# Fitting a minibinder to the helices of a Listeria DUF5082 protein

A binder at this site has to cover aromatic and aliphatic side chains while accommodating the lysines, arginines and carboxylates among them, which are costly to strip of water. The surface belongs to a DUF5082 domain-containing protein from Listeria booriae, and the binder is a chain of 66 residues with three helices. All structures and effects on binding here are computed rather than measured, and reflect how a structure prediction model judges the interface.

Target sequence: MDENMLRYANQKRQMESQADFLRGEIQKLQAKVDCLLEQGYTYKKFSMDYEQMIEKSRWKLSQLQSGSSKKIVKSYIDRMDDLYSGNKRRNLFSSINDLLSRVNQEIYRLEILIMEKKQELNTLEISIDNLIFQMRRMEVL

Starting binder: SMTPEQARRLARVVFRSTLPGGDDEDEERFVDAFERLASSPPSDRLSPDVVELKAELFAELFAESA

In the starting model, the loop after the binder's first helix lies against the target's Tyr50, Met53 and Ile54. Helix 2 covers target Phe46, the second loop passes target Cys35, and helix 3 follows the target from Leu92 to Val103. Each new design is made from the working design, the best up to that point, and compared with it.

## Helix 2 and its flanking loops

Changing binder alanine 33 to serine, phenylalanine 34 to glycine and glutamate 60 to aspartate gives a design that ranks far lower than the start. Ala33 and Phe34 originally rest on target Phe46, while Glu60 only grazes target Ser95. The variant cannot be placed reliably, so there are no new contacts to read. Losing an aromatic ring and putting glycine in a helix are plausible costs, but the changes are not tested separately.

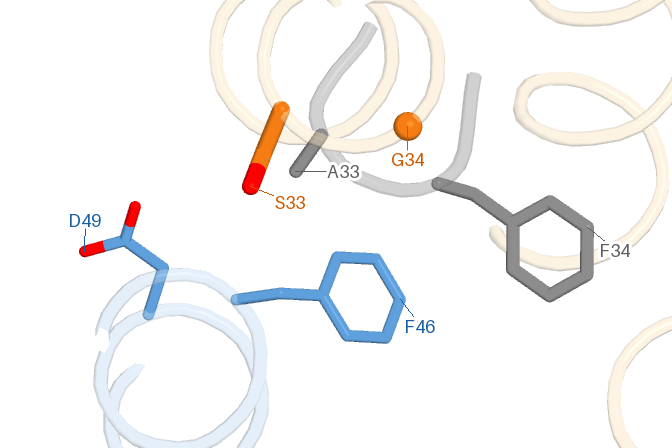
Alanine 33 to serine and phenylalanine 34 to glycine beside target Phe46 and Asp49, with old side chains gray, new ones orange and target residues blue. These views use one predicted model apiece and draw its polar contacts as dashes; the discussion ignores those that don't recur across predictions.

With aspartate 23 changed to proline and arginine 45 to tyrosine, the binder underperforms in silico. Tyr45 extends the arginine's contact with target Cys35 to Ala31 and Lys32, but Pro23 cannot keep the salt bridge to target Lys60. Binder Pro20 gains target Met80, while the end of helix 1 loses its packing against target Lys88 and a backbone hydrogen bond to Arr89. Proline may be reshaping the first loop, although either change could be responsible.

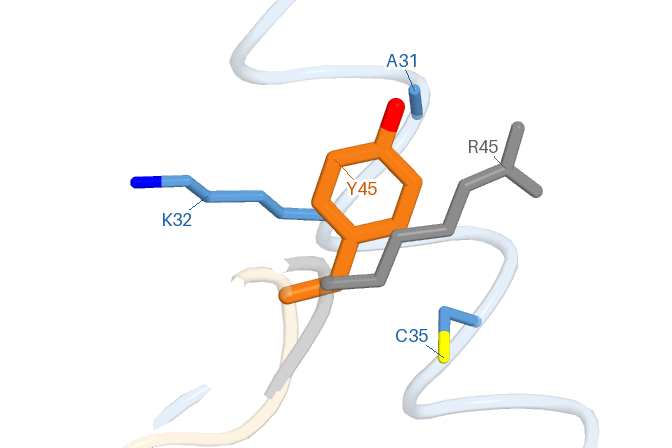
Arginine 45 to tyrosine, with target Ala31, Lys32 and Cys35.

Aspartate 23 to glutamate, on its own, leaves the ranking about level. The longer side chain trades a salt bridge with target Lys60 for one with Lys56, and binder Pro20 loses its backbone hydrogen bond to target Ser57. Either lysine seems an acceptable partner, and the starting sequence remains the working design.

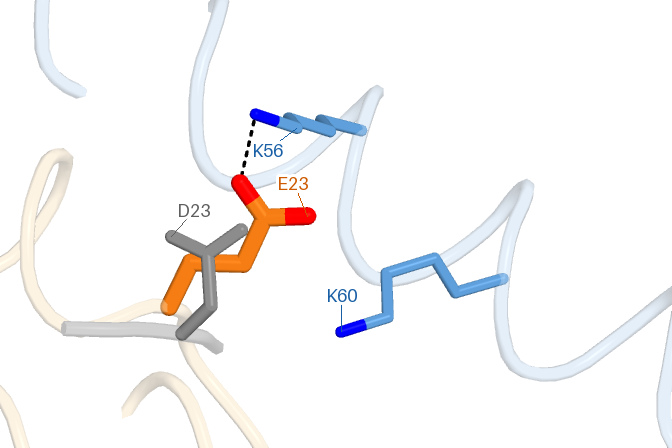
Aspartate 23 to glutamate near target Lys56 and Lys60.

## The patch around target Tyr50, Met53 and Ile54

A design changing leucine 19 to histidine ranks far lower. Binder Leu19 nestles against target Tyr50, Met53 and Ile54, whereas the histidine variant has no dependable placement. A polar imidazole probably suits this greasy patch poorly.

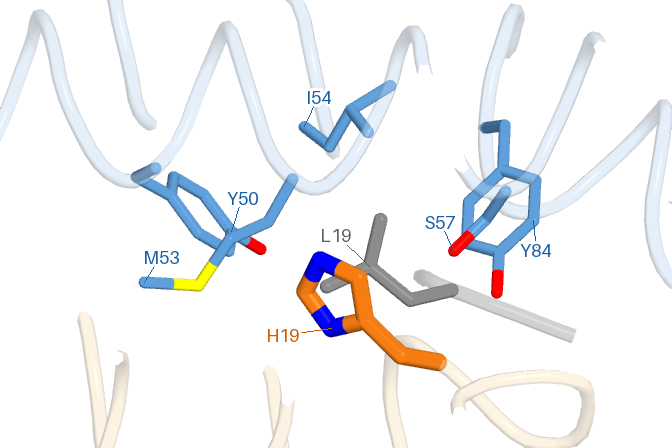
Leucine 19 to histidine among target Tyr50, Met53, Ile54, Ser57 and Tyr84.

Leucine 19 to glutamate, paired with leucine 57 to isoleucine, underperforms heavily in silico. The two leucines touch that same patch and target Ser95, respectively, and with both replaced the complex becomes uncertain. Burying a carboxylate is a likely penalty, though the branched isoleucine in helix 3 may contribute.

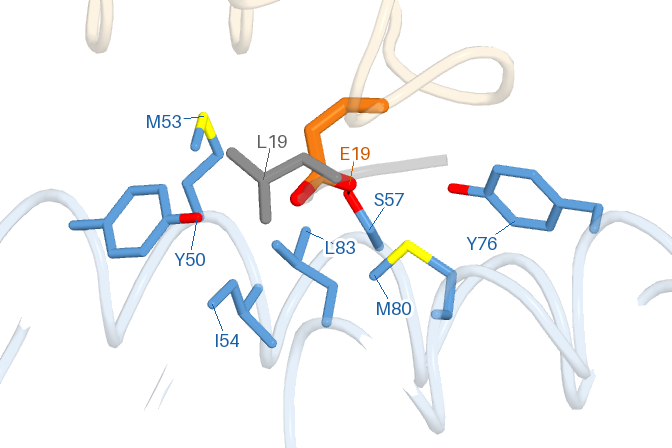
Leucine 19 to glutamate, with target residues including Tyr50, Met53, Ile54 and Met80.

Changing leucine 19 to phenylalanine produces a design that ranks higher. Phe19 keeps all of leucine's partners and also reaches target Tyr84. Binder Thr18 gains a backbone hydrogen bond to that tyrosine, Pro20 meets target Met80, and Arg45 meets target Lys32. In exchange, helix 1 gives up its hydrogen bond to target Tyr50 and its contact with Lys88. The patch appears to favor a large, nonpolar side chain, and Phe19 enters the working design.

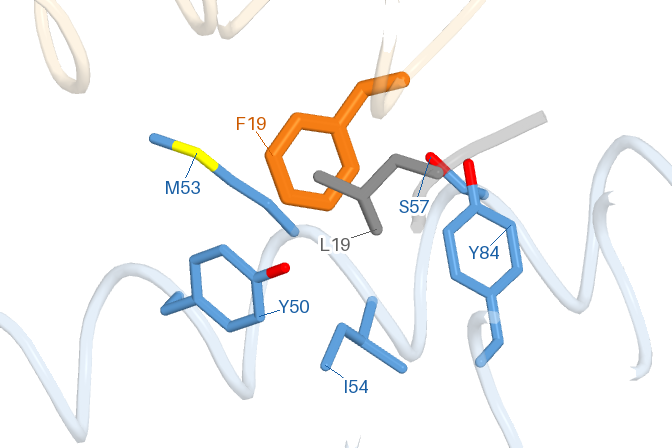
Leucine 19 to phenylalanine among target Tyr50, Met53, Ile54, Ser57 and Tyr84.

## The loops and helix 3 near target Leu92

Together, proline 41 to tyrosine, arginine 45 to tryptophan and leucine 61 to phenylalanine rank far below the new working design. Beforehand, Pro41 lies on target Cys35 and Gln39, Arg45 on target Lys32 and Cys35, and Leu61 between target Phe46 and Leu92. Afterwards no trustworthy arrangement emerges. Three bulky rings may crowd the interface, but the blame cannot be divided.

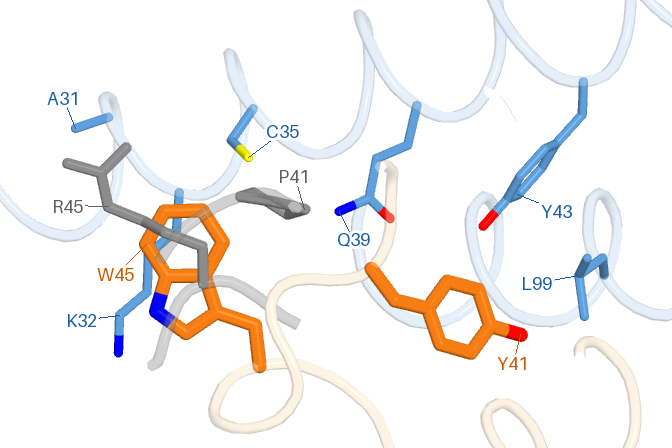
Arginine 45 to tryptophan and proline 41 to tyrosine, with target residues including Lys32, Cys35, Gln39 and Tyr43.

When aspartate 23 goes to asparagine and leucine 61 to arginine, the design underperforms by a wide margin in silico. Asn23 lacks the charge for the working design's salt bridge to target Lys56, and Arg61 brings a charge to where leucine meets target Phe46 and Leu92. The latter looks more costly, but that is an inference, since the variant's position is unresolved.

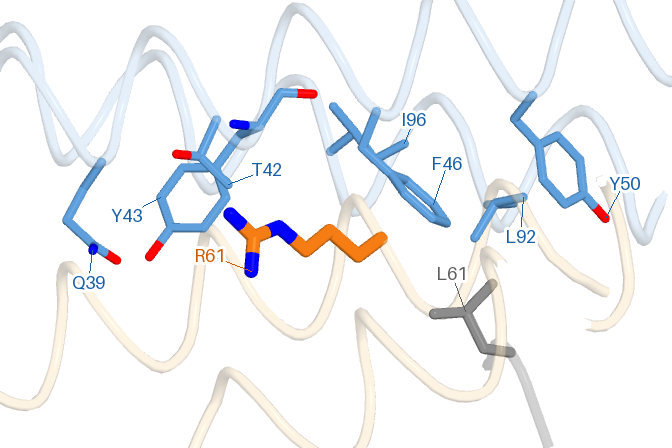
Leucine 61 to arginine, overlaid on the earlier design's pose, near target Tyr43, Phe46, Leu92 and Ile96.

Aspartate 26 to glutamate with leucine 61 to alanine also ranks far lower. Binder Asp26 normally leans on target Lys56 and forms a salt bridge with it. Glutamate keeps that charge, whereas alanine is probably too short to span target Phe46 and Leu92. The model offers no reliable complex in which to check this, so the case for Leu61 is suggestive only.

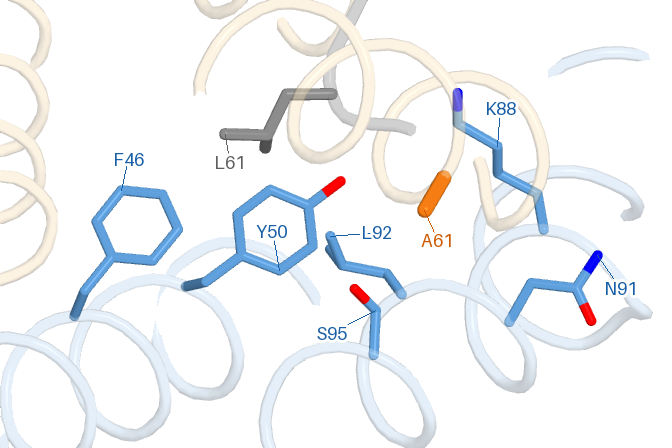
Leucine 61 to alanine, overlaid on the earlier design's pose, near target Phe46, Tyr50 and Leu92.

## Along helix 3

The design carrying serine 43 to glutamate and valine 50 to isoleucine outperforms the working design in silico. Binder position 43 makes no lasting contact with the target in either form. Ile50 retains valine's contacts with target Arg102 and Val103 and adds Glu106, while binder Pro41 slips off target Gln39. The extra methyl group may fill space better, although an indirect effect of Glu43 is possible. Both changes are carried forward.

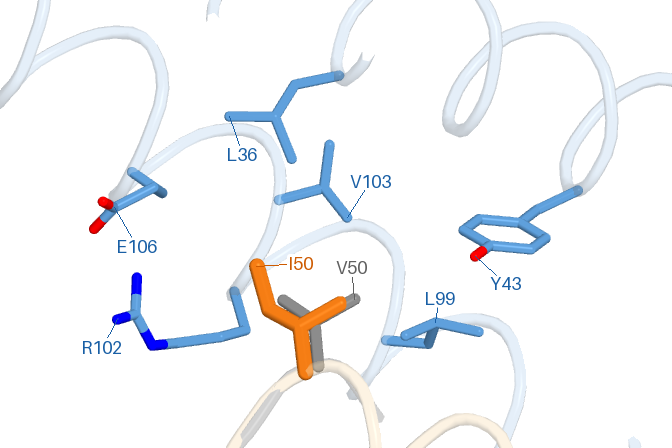
Valine 50 to isoleucine, with target residues including Arg102, Val103 and Glu106.

Changing aspartate 26 to methionine, aspartate 49 to serine and glutamate 64 to leucine moves the binder higher in the ranking. Met26 exchanges the salt bridge to target Lys56 for packing against Met53, and Ser49 hydrogen-bonds to target Arg102 in place of another salt bridge. Glu64 has no consistent partner, but Leu64 settles against target Tyr50, Leu83 and Lys88, with a backbone hydrogen bond to Arg79.

Elsewhere, binder Ser17 gains a backbone hydrogen bond to target Arg79, Phe19 reaches target Ser57, and Pro41 regains target Gln39, while Glu60 loses a backbone hydrogen bond to target Lys88. Added nonpolar burial plausibly outweighs the lost ion pairs, though no single change can claim the gain. All three join the working design.

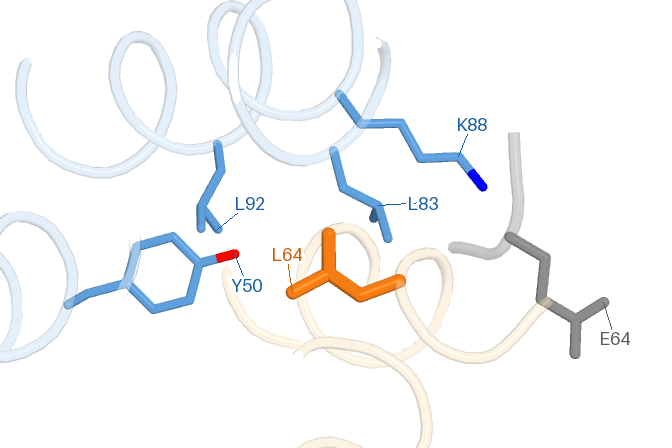
Glutamate 64 to leucine, with the old binder superimposed on the new pose, beside target Tyr50, Leu83, Lys88 and Leu92.

Phenylalanine 30 to serine, isoleucine 50 to leucine and glutamate 56 to leucine, made together, underperform severely in silico. In the working design, Phe30 spans target Phe46, Tyr50 and Met53, Ile50 sits by target Val103 and its neighbors, and Glu56 just brushes target Ser95. The variant finds no convincing fit. Loss of the central ring is the natural suspect, though it is not isolated.

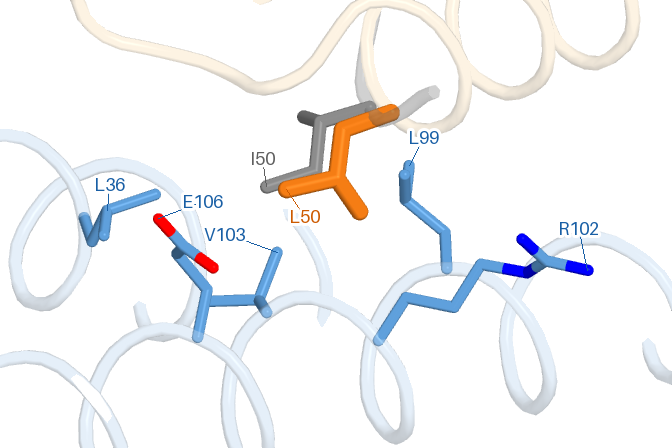
Isoleucine 50 to leucine near target Leu36, Leu99, Arg102, Val103 and Glu106.

The single change of lysine 54 to glutamine ranks far lower. Binder Lys54 lies against target Tyr43, and in the starting model it hydrogen-bonds to target Gln39. With glutamine, the binder's placement is uncertain. Lysine's reach or charge may matter, but these contacts do not explain so large a drop.

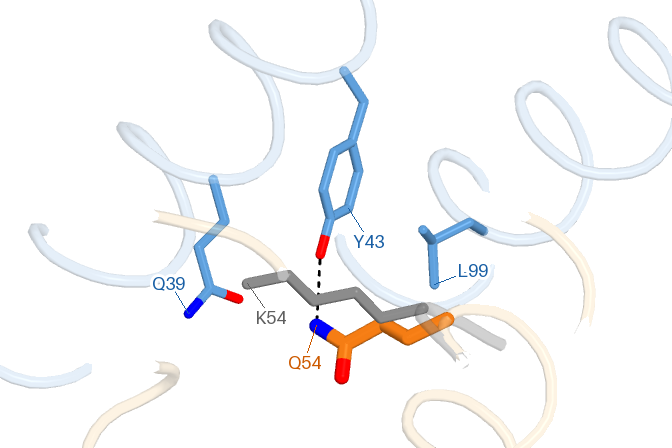
Lysine 54 to glutamine, with target Gln39, Tyr43 and Leu99.

## Around target Tyr43 and Phe46

A design combining methionine 26 to glutamine, leucine 37 to isoleucine and leucine 61 to valine ranks lower. Gln26 only skims target Met53 and Lys56, Ile37 preserves the contacts with target Tyr43 and Phe46, and Val61 keeps target Phe46 but falls short of Leu92. Binder Pro20, Pro41 and Leu64 lose target Tyr76, Gln39 and Lys88, respectively. The pattern suggests a general loosening of the packing.

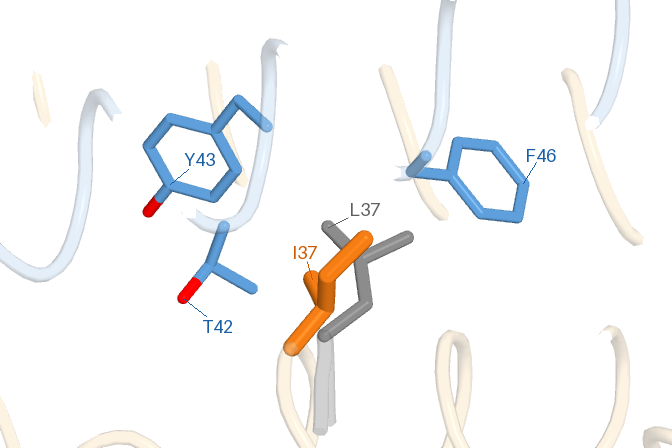
Leucine 37 to isoleucine beside target Thr42, Tyr43 and Phe46.

## The loops at either end of the site

Proline 20 to glycine, together with aspartate 44 to asparagine, underperforms in silico. Pro20 rests on target Tyr76 and Met80, whereas Gly20 has no stable partner. Position 44 stays at the fringe of target Lys32. The binder loses backbone hydrogen bonds to target Tyr84 and Lys88, and Phe19 leaves target Ser57. New salt bridges from Asp23 to target Lys56 and Lys60, and a Met26 contact with target Lys56, apparently do not compensate. Proline probably supplies both packing and loop rigidity.

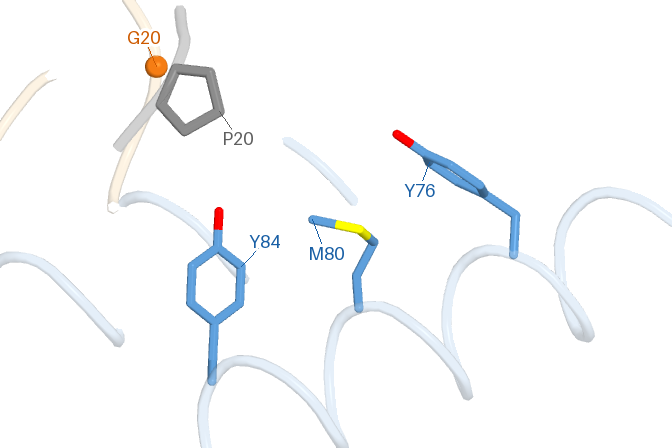
Proline 20 to glycine near target Tyr76, Met80 and Tyr84.

With arginine 45 changed to isoleucine, the design ranks lower. Arg45 stretches across target Ala31, Lys32 and Cys35, and the shorter Ile45 misses Ala31. Farther away, Phe19 loses target Ser57 and Lys54 loses target Tyr43, while Asp23 gains a salt bridge to target Lys60 and Met26 touches target Lys56. Length may be useful here, though the distant shifts suggest that the binder also sits differently.

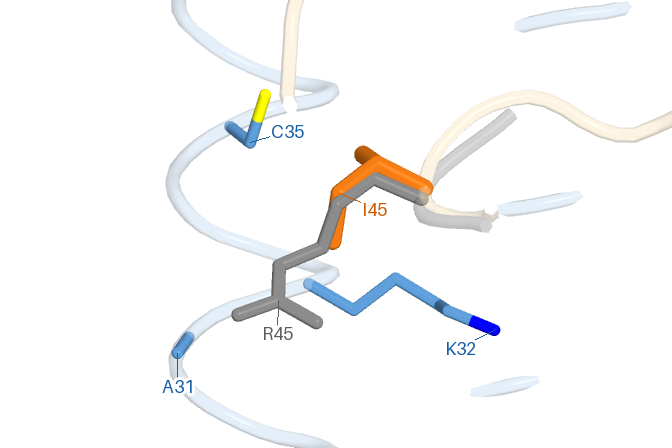
Arginine 45 to isoleucine, with target Ala31, Lys32 and Cys35.

## The whole interface

The best design overall carries Phe19, Met26, Glu43, Ser49, Ile50 and Leu64. It ranks far higher than the start, and its interface is predicted with confidence.

Final binder: SMTPEQARRLARVVFRSTFPGGDDEMEERFVDAFERLASSPPEDRLSPSIVELKAELFAELFALSA

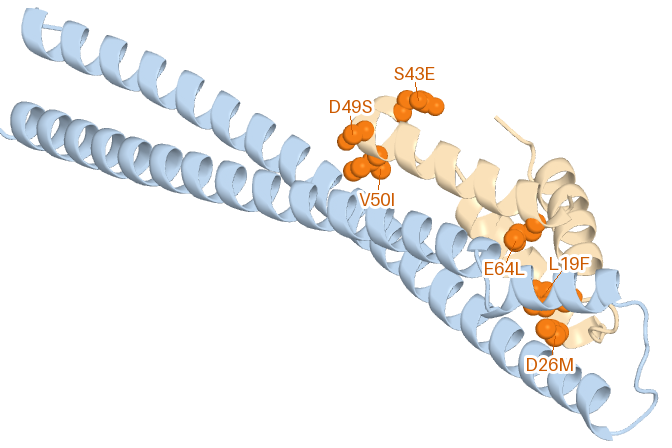
The final complex, with the target pale blue, the binder pale orange and side chains that differ from the start as orange spheres.

The predictions favor broad nonpolar coverage of this target. The clearest preference is at binder position 19, where phenylalanine outranks leucine and reaches from the target's Tyr50, Met53 and Ile54 patch to Tyr84. Around it, binder Pro20, Met26, Phe30, Leu37, Leu61 and Leu64 cover the target's aromatics, methionines and leucines, while Ile50 and the small, polar Ser49 meet the region of target Arg102. Support for these comes from modelled contacts and combined changes, so their individual weights are less certain.

Single changes also favor keeping two long, basic side chains: Lys54 beside target Tyr43, and Arg45 across target Ala31, Lys32 and Cys35. By contrast, the salt bridges from binder positions 26 and 49 appear expendable when packing is gained. The predictions argue against polar or charged residues at position 19 and, more tentatively, against removing the rings at 30 and 34, putting glycine at 20, or changing the size or charge of Leu61.